The target is an SMI1/KNR4 family protein from Photobacterium, or possibly one domain of it. The site consists mostly of loops, with a few strand residues, and mixes charged side chains with nonpolar ones.

Target sequence: MSDINWILSRGCCDLSSIQRIEEKYNIQFPKEYVDTVLEFNGGRPNRKLFDIKNRVECVFEALLNWDESRKQNMFDWMKIIESNTIIAFGQDPFGNAICFDFSGEKENPEVVFWNHELNNFEFIANNYSNFINELY

The starting binder is a minibinder of 70 residues that meets the site with two helices.

Starting sequence: SRPERLLRALVVQLKRYIEDFRELLDRLERAIEEGSDPDEIFEILEYIQEDRAKIEHSIMEIEEVIEEMQ

The two are predicted to dock like this:
């Protein structure tokens, strides 16, 4: 069970905006993630470090905002990545992204790291809950 | 090392918030010069307050990491 505190949330997020994206891509965002962004849109986690295969101390800076008027929003990042199955939900300080990978399962996505310089993806976790529980 | 890598990331984060803050100040200056209505000016000030909070928190994060190095 995660005890992440989400701070400095702002901007509007309603369920209909999330559902429109789910319908568009024929996917289902994890319930824990949806509940979090509905309450703490654009929030910053109090534990933010995670590791990937060959890199420790990667940084989860903040959830991307579902309010299109905010600088770090879901919709701008969808345009950057341009994928039907990979949708960014978090950012790091360096312009990289933390993403859901729906290519395998539309309802229980893996979590992957997008390296913006190489335009490649690296595995982080089997699902959102595991990712959140691994933050340190 | 872990503290050095995290500190570097936090400084990059802080620099971005400072740049956003500067952009908001430019926006405020233009709104005043153009005689924008008070509601628009108050909206810009709200964004400035949001960025101030991010800057303050980022500085606190850096302080916490430095304290852990002791």

All structures and binding changes described here are computed, and none is measured in the laboratory.

Helix 1 of the binder runs past target L49, F94, P93, E61 and K71, while helix 2 faces target R70, R10, R44, L8, I7 and K48. Both chains have an E61. Edits always refer to the binder and are made on the working design, the best one so far, which is initially the starting sequence.

## Design 1: D51A

With D51A, predicted binding weakens sharply. Binder D51, on helix 2, has no lasting contact with the target, and the alanine variant cannot be placed on the site with confidence. The contacts do not explain this loss. One possibility is that the negative charge helps from a distance, since helix 2 faces several basic target residues. The edit is dropped.

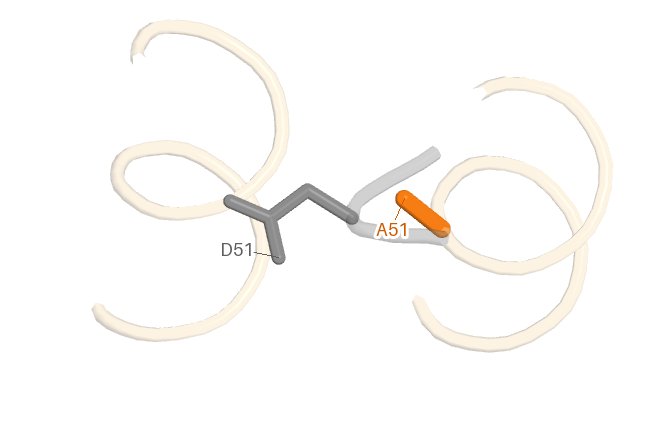
D51A is shown with no target residue near enough to draw; in the close-ups, the old side chain is gray, the new one orange and target residues blue. In every panel, a dashed line is a polar contact in that particular model; some don't hold up in repeat predictions, and the text doesn't count them.

## Design 2: A9K+E50A

Relative to the working design, A9K+E50A makes a much poorer predicted binder. A9, on helix 1, rests against target F94. E50, on helix 2, lies against target R10 and forms a salt bridge with target R70. The variant has no reliable bound position. Lysine may be too long and charged for the spot beside F94, and alanine cannot pair with arginine, so either edit could be responsible. Neither is kept.

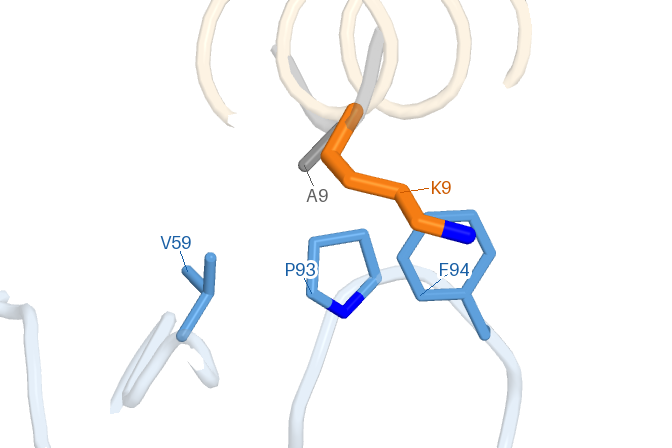
A9K, laid onto the earlier design's pose, is shown with target V59, P93 and F94.

## Design 3: P3L+R16N

P3L+R16N amounts to little change in predicted binding. Position 3, at the start of helix 1, stays clear of the target as either residue. Further along that helix, R16 forms a salt bridge with target E61, whereas N16 makes a hydrogen bond to the backbone of target P93. Binder R2 also loses its contact with target Y136. The new hydrogen bond may compensate for the lost ion pair, but the working design stays as it is.

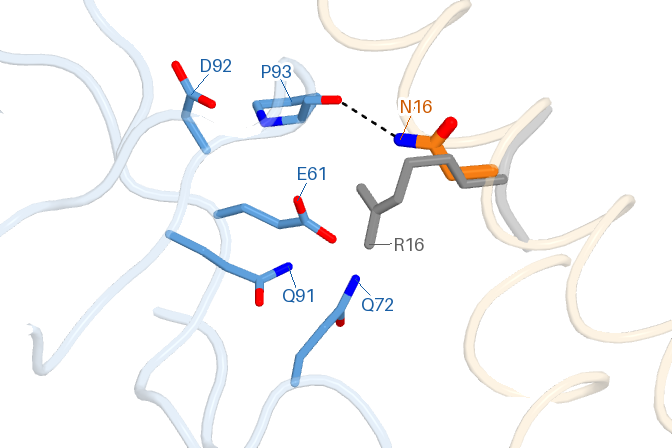
R16N is shown with target E61, Q72, Q91, D92 and P93.

## Design 4: L6N

With L6N, modelled binding falls steeply. L6, on helix 1, sits against target L49, and with asparagine the model no longer settles on a bound arrangement. Two leucines can shield each other from water, whereas an amide needs hydrogen-bond partners that a leucine side chain cannot supply. This lone edit suggests that position 6 needs nonpolar character, and L6 is retained.

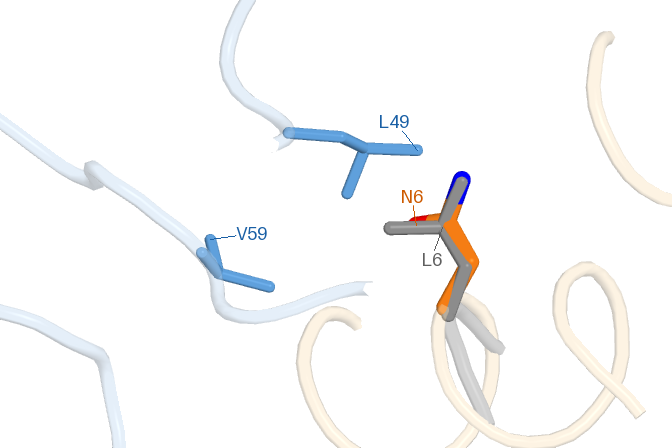
L6N, overlaid on the earlier design's pose, is shown beside target L49 and V59.

## Design 5: R2Y+R16Y

Compared with the working design, R2Y+R16Y gives a far weaker predicted binder. R2, in the loop before helix 1, touches target Y136 and holds target E57 through packing, a salt bridge and a backbone hydrogen bond. R16 pairs with target E61. The tyrosines remove both positive charges, and the variant's placement becomes uncertain. The loss cannot be assigned to either position, and both edits are discarded.

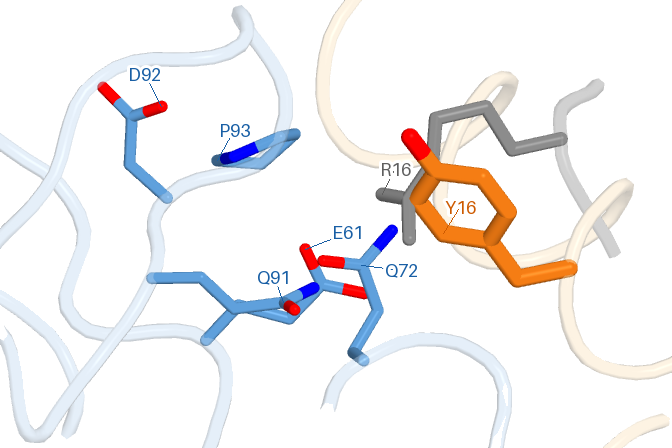
R16Y is shown among target E61, Q72, Q91, D92 and P93.

## Design 6: R2H+R16V

R2H+R16V is a large loss for predicted binding. The salt bridges to target E57 and E61 again lose their arginines, and no dependable complex emerges. Histidine is shorter and mostly neutral, while valine suits helices poorly and lacks the hydrogen-bonding side chain that N16 offers target P93. Either shortcoming may matter. The arginines stay.

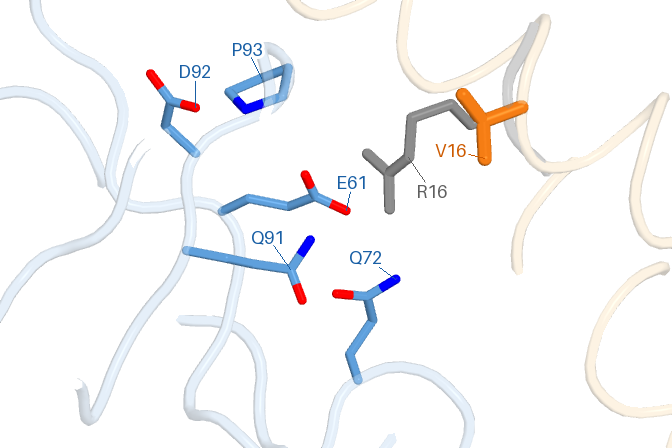
R16V, placed on the earlier design's pose, is shown with target E61, Q72, Q91, D92 and P93.

## Design 7: Q13Y+E23Y

With Q13Y+E23Y, computed binding drops substantially. Both positions are on helix 1, where Q13 lies against target E61 and E23 forms a salt bridge with target K71. The variant cannot be positioned with confidence. A ring at 13 may crowd the middle of the interface, and a ring at 23 gives up an ion pair, but the two effects are not separated. Neither edit is carried forward.

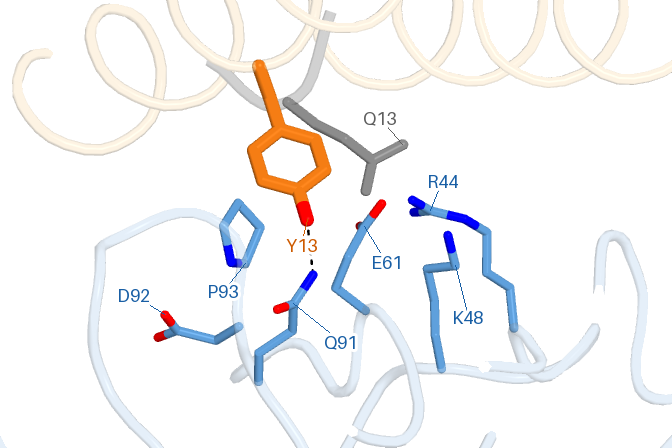
Q13Y is shown with target R44, K48, E61, Q91, D92 and P93.

## Design 8: Q13H+R16K

Against the working design, Q13H+R16K yields a much worse predicted binder. Q13 and R16 sit one helical turn apart, both touching target E61, and their replacements leave the bound position unresolved. Lysine preserves the charge but lacks arginine's broad, flat hydrogen-bonding group, and histidine is less flexible than glutamine. Keeping a positive charge at 16 is not enough in this combination, which is set aside.

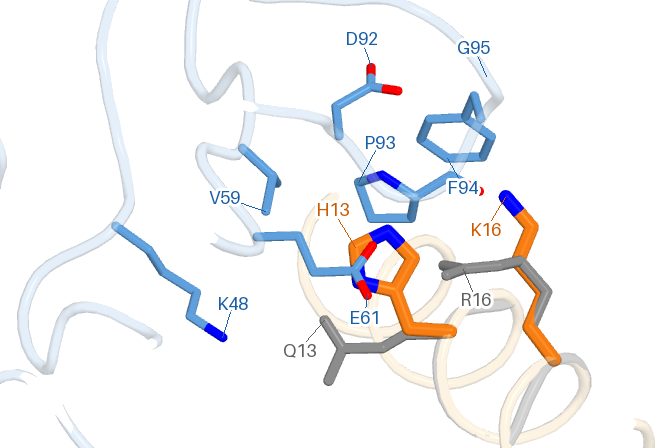
Q13H+R16K, laid onto the earlier design's pose, is shown with target K48, V59, E61, D92, P93, F94 and G95.

## Design 9: R2N+R16L

R2N+R16L counts as a major setback for predicted binding. Neither new residue can form the salt bridges that the arginines make with target E57 and E61, and no trustworthy placement is found. Leucine, like valine, may be ill suited to the polar surroundings of position 16, though the accompanying edit at 2 again clouds the comparison. The working design is unchanged.

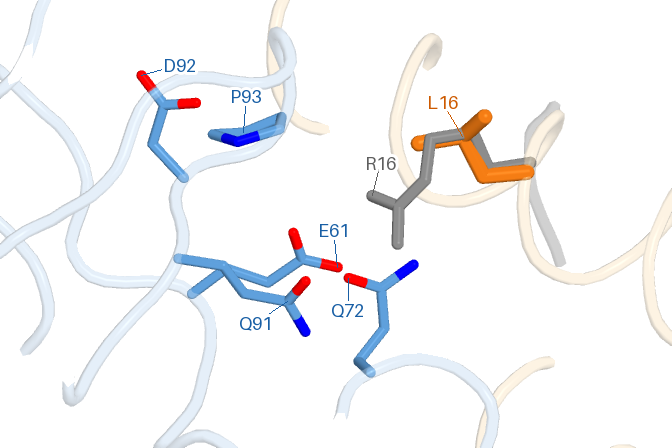
R16L is shown near target E61, Q72, Q91, D92 and P93.

## Design 10: S1E+K54P

With S1E+K54P, predicted binding holds roughly steady. At the binder's N-terminus, S1 grazes target E57, and E1 makes no lasting contact. On helix 2, K54 presses against target R44, bringing two positive charges together, whereas P54 only brushes target L8, R10 and R44. Binder D51 gains a salt bridge with R10 as binder E50 stops packing against it. Relief of the repulsion may offset the strain that proline usually puts on a helix. The edits are not adopted.

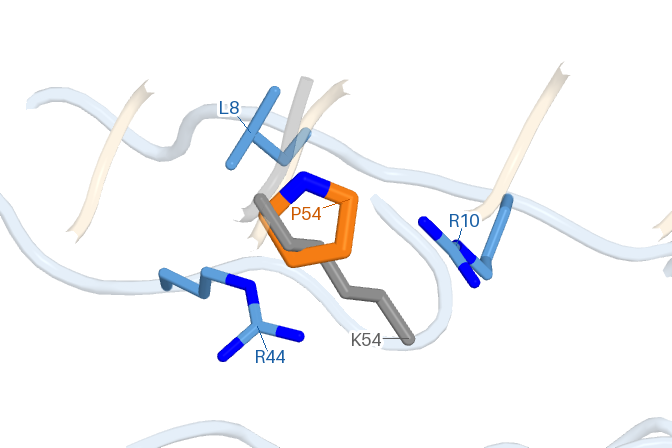
K54P is shown with target L8, R10 and R44.

## Design 11: Y47Q

Relative to the working design, Y47Q makes a better predicted binder. Y47, on helix 2, lies against target R70, while Q47 only lightly touches target S69 and R70. Binder R2 also loses contact with target Y136. These reduced contacts do not explain the gain, although a smaller, flexible side chain may leave R70 freer to meet the binder's acidic residues. The Y47Q variant becomes the working design.

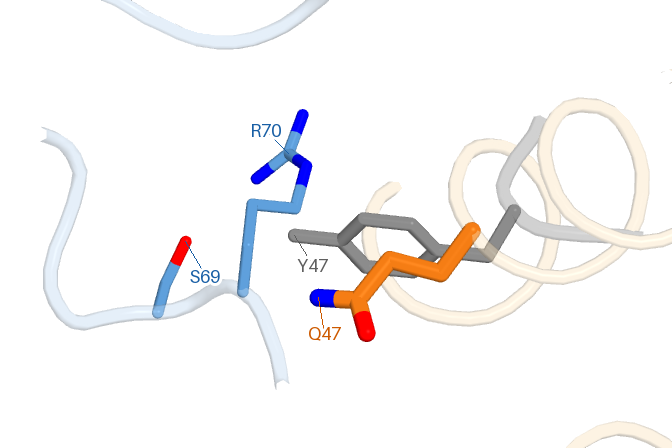
Y47Q is shown beside target S69 and R70.

## Design 12: R16K+H57Q

R16K+H57Q represents a large loss of modelled binding. R16 supplies the salt bridge to target E61, and H57, on helix 2, lays its ring against target I7 and L8. The variant has no reliable bound position. Glutamine may cover that nonpolar patch less well, but R16K also appears in the much weaker design 8 and could contribute in both. Neither edit is retained.

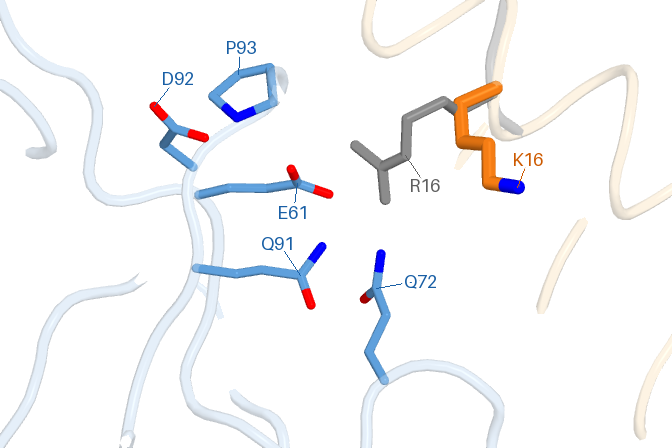
R16K, overlaid on the earlier design's pose, is shown with target E61, Q72, Q91, D92 and P93.

## Design 13: R5H+R16Y

With R5H+R16Y, expected binding weakens greatly. R5, on helix 1, only skims target V56 and E57, whereas R16 pairs with target E61. The model cannot place the variant confidently. Tyrosine at 16 now accompanies a large loss with R2 left intact, which casts suspicion on the bulky ring, although R5H may share the blame. Both edits are dropped.

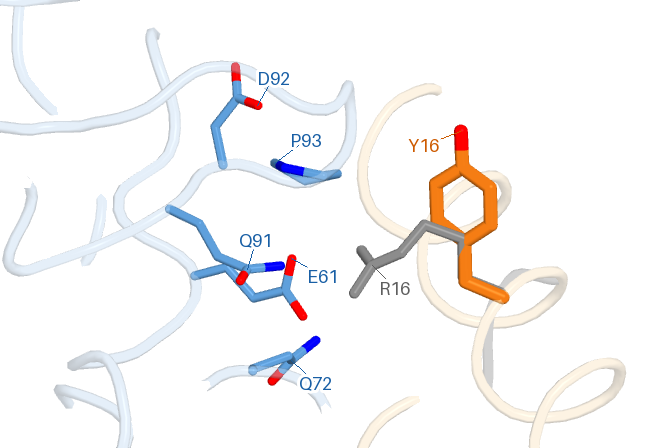
R16Y, placed on the earlier design's pose, is shown with target E61, Q72, Q91, D92 and P93.

## Design 14: E61M

Compared with the working design, E61M produces a far poorer predicted binder. Binder E61, on helix 2, forms a salt bridge with target K48, and with methionine the binder's placement becomes uncertain. Methionine is similarly long but uncharged, so the likely cause is the missing ion pair. The glutamate stays.

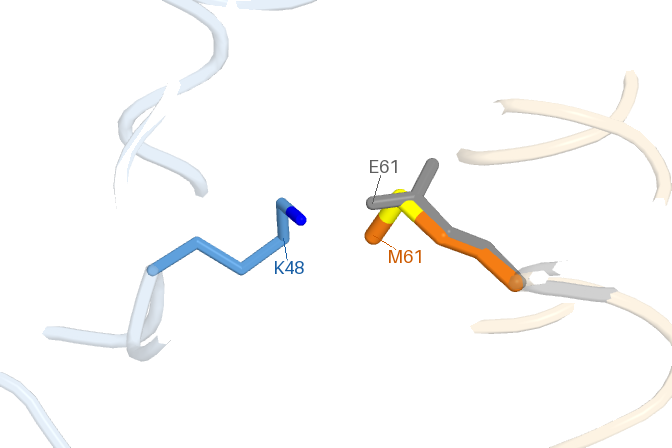
Binder edit E61M, laid onto the earlier design's pose, is shown with target K48.

## Design 15: Q13E+K54I

Q13E+K54I is a large gain for predicted binding. On helix 2, I54 packs against target L8 and R10, replacing the lysine that sat uncomfortably close to target R44. On helix 1, E13 keeps the glutamine's contacts with target E61 and P93, though it brings a negative charge near that E61.

Other contacts shift as well. Binder D20 gains a hydrogen bond to target Q72, and binder E43 a salt bridge to target R70. Binder E50 trades a salt bridge with target R10 for a hydrogen bond to the backbone of target G11.

K54I offers the simpler explanation, since it removes repulsion, as proline does, and also adds nonpolar packing. Neither edit is tested alone, however, so the credit belongs to the pair. Both join Y47Q in the working design.

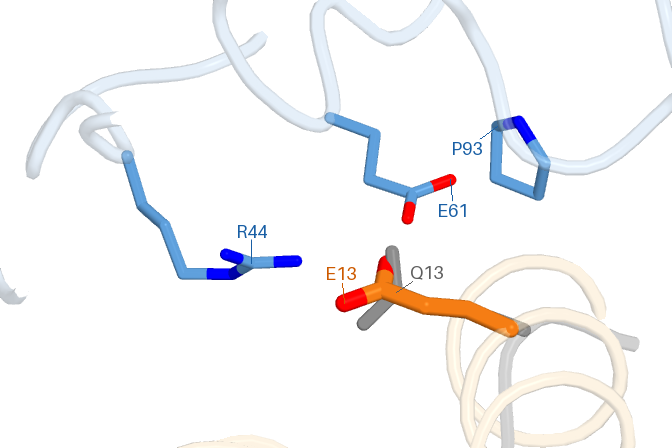
Q13E is shown with target R44, E61 and P93.

## Design 16: D20M+E43D

With D20M+E43D, predicted binding stays about level. On helix 1, M20 still rests against target K71 but loses the aspartate's hydrogen bond to target Q72. Binder Y17 now packs against Q72 and hydrogen-bonds to it, and binder E13 gains a salt bridge with target K48. On helix 2, the shorter D43 still pairs with target R70. The exchanges appear to balance, and the working design is kept.

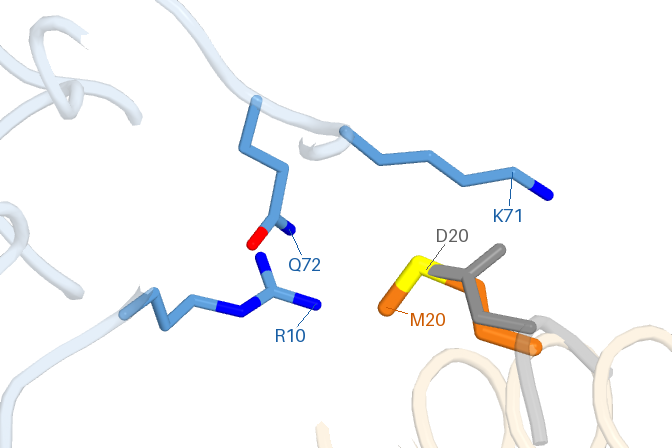
D20M is shown with target R10, K71 and Q72.

## What the target asks of a binder

The best design overall is design 15, which carries Q13E+Y47Q+K54I. It has a confidently modelled interface and is predicted to bind far better than the starting design.

Final sequence: SRPERLLRALVVELKRYIEDFRELLDRLERAIEEGSDPDEIFEILEQIQEDRAIIEHSIMEIEEVIEEMQ

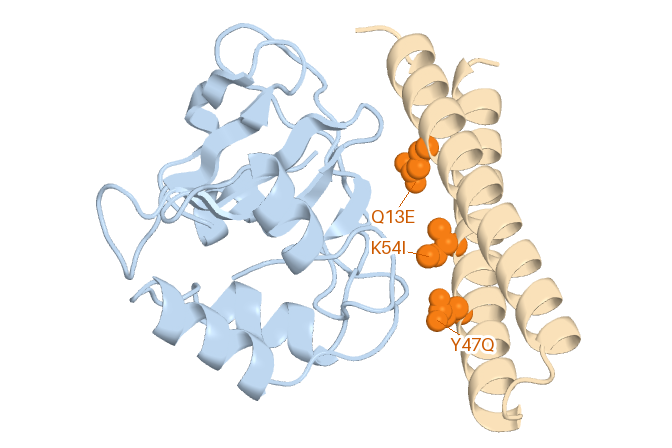
The final complex is shown with the target pale blue, the binder pale orange and the side chains that differ from the start as orange spheres.

On helix 1, the predictions favor leucine over asparagine at 6, even though L6 is not among the final design's main contacts. Small nonpolar A9 and V12 cover target F94, with V12 also reaching P93. Around target E61, the favored design combines E13, R16 and Y17, the last also hydrogen-bonding to target R44. Position 16 appears to need a well-fitted hydrogen-bond donor, arginine or possibly asparagine. Binder R5 pairs with target E57, and binder E23 with target K71.

On helix 2, the predictions favor acids facing the target's basic residues: E43 and E50 for R70, D51 for R10, and binder E61 for K48. They also favor glutamine over tyrosine at 47, isoleucine at 54 alongside E13, and retaining H57 against target I7 and L8.

The clearest edits to avoid are those that cause large predicted losses on their own: removing the charge at binder 51 or 61, or putting asparagine at 6. Paired edits also argue, less firmly, against lysine at 9 or 54, rings at 13, and tyrosine, valine, leucine or lysine at 16.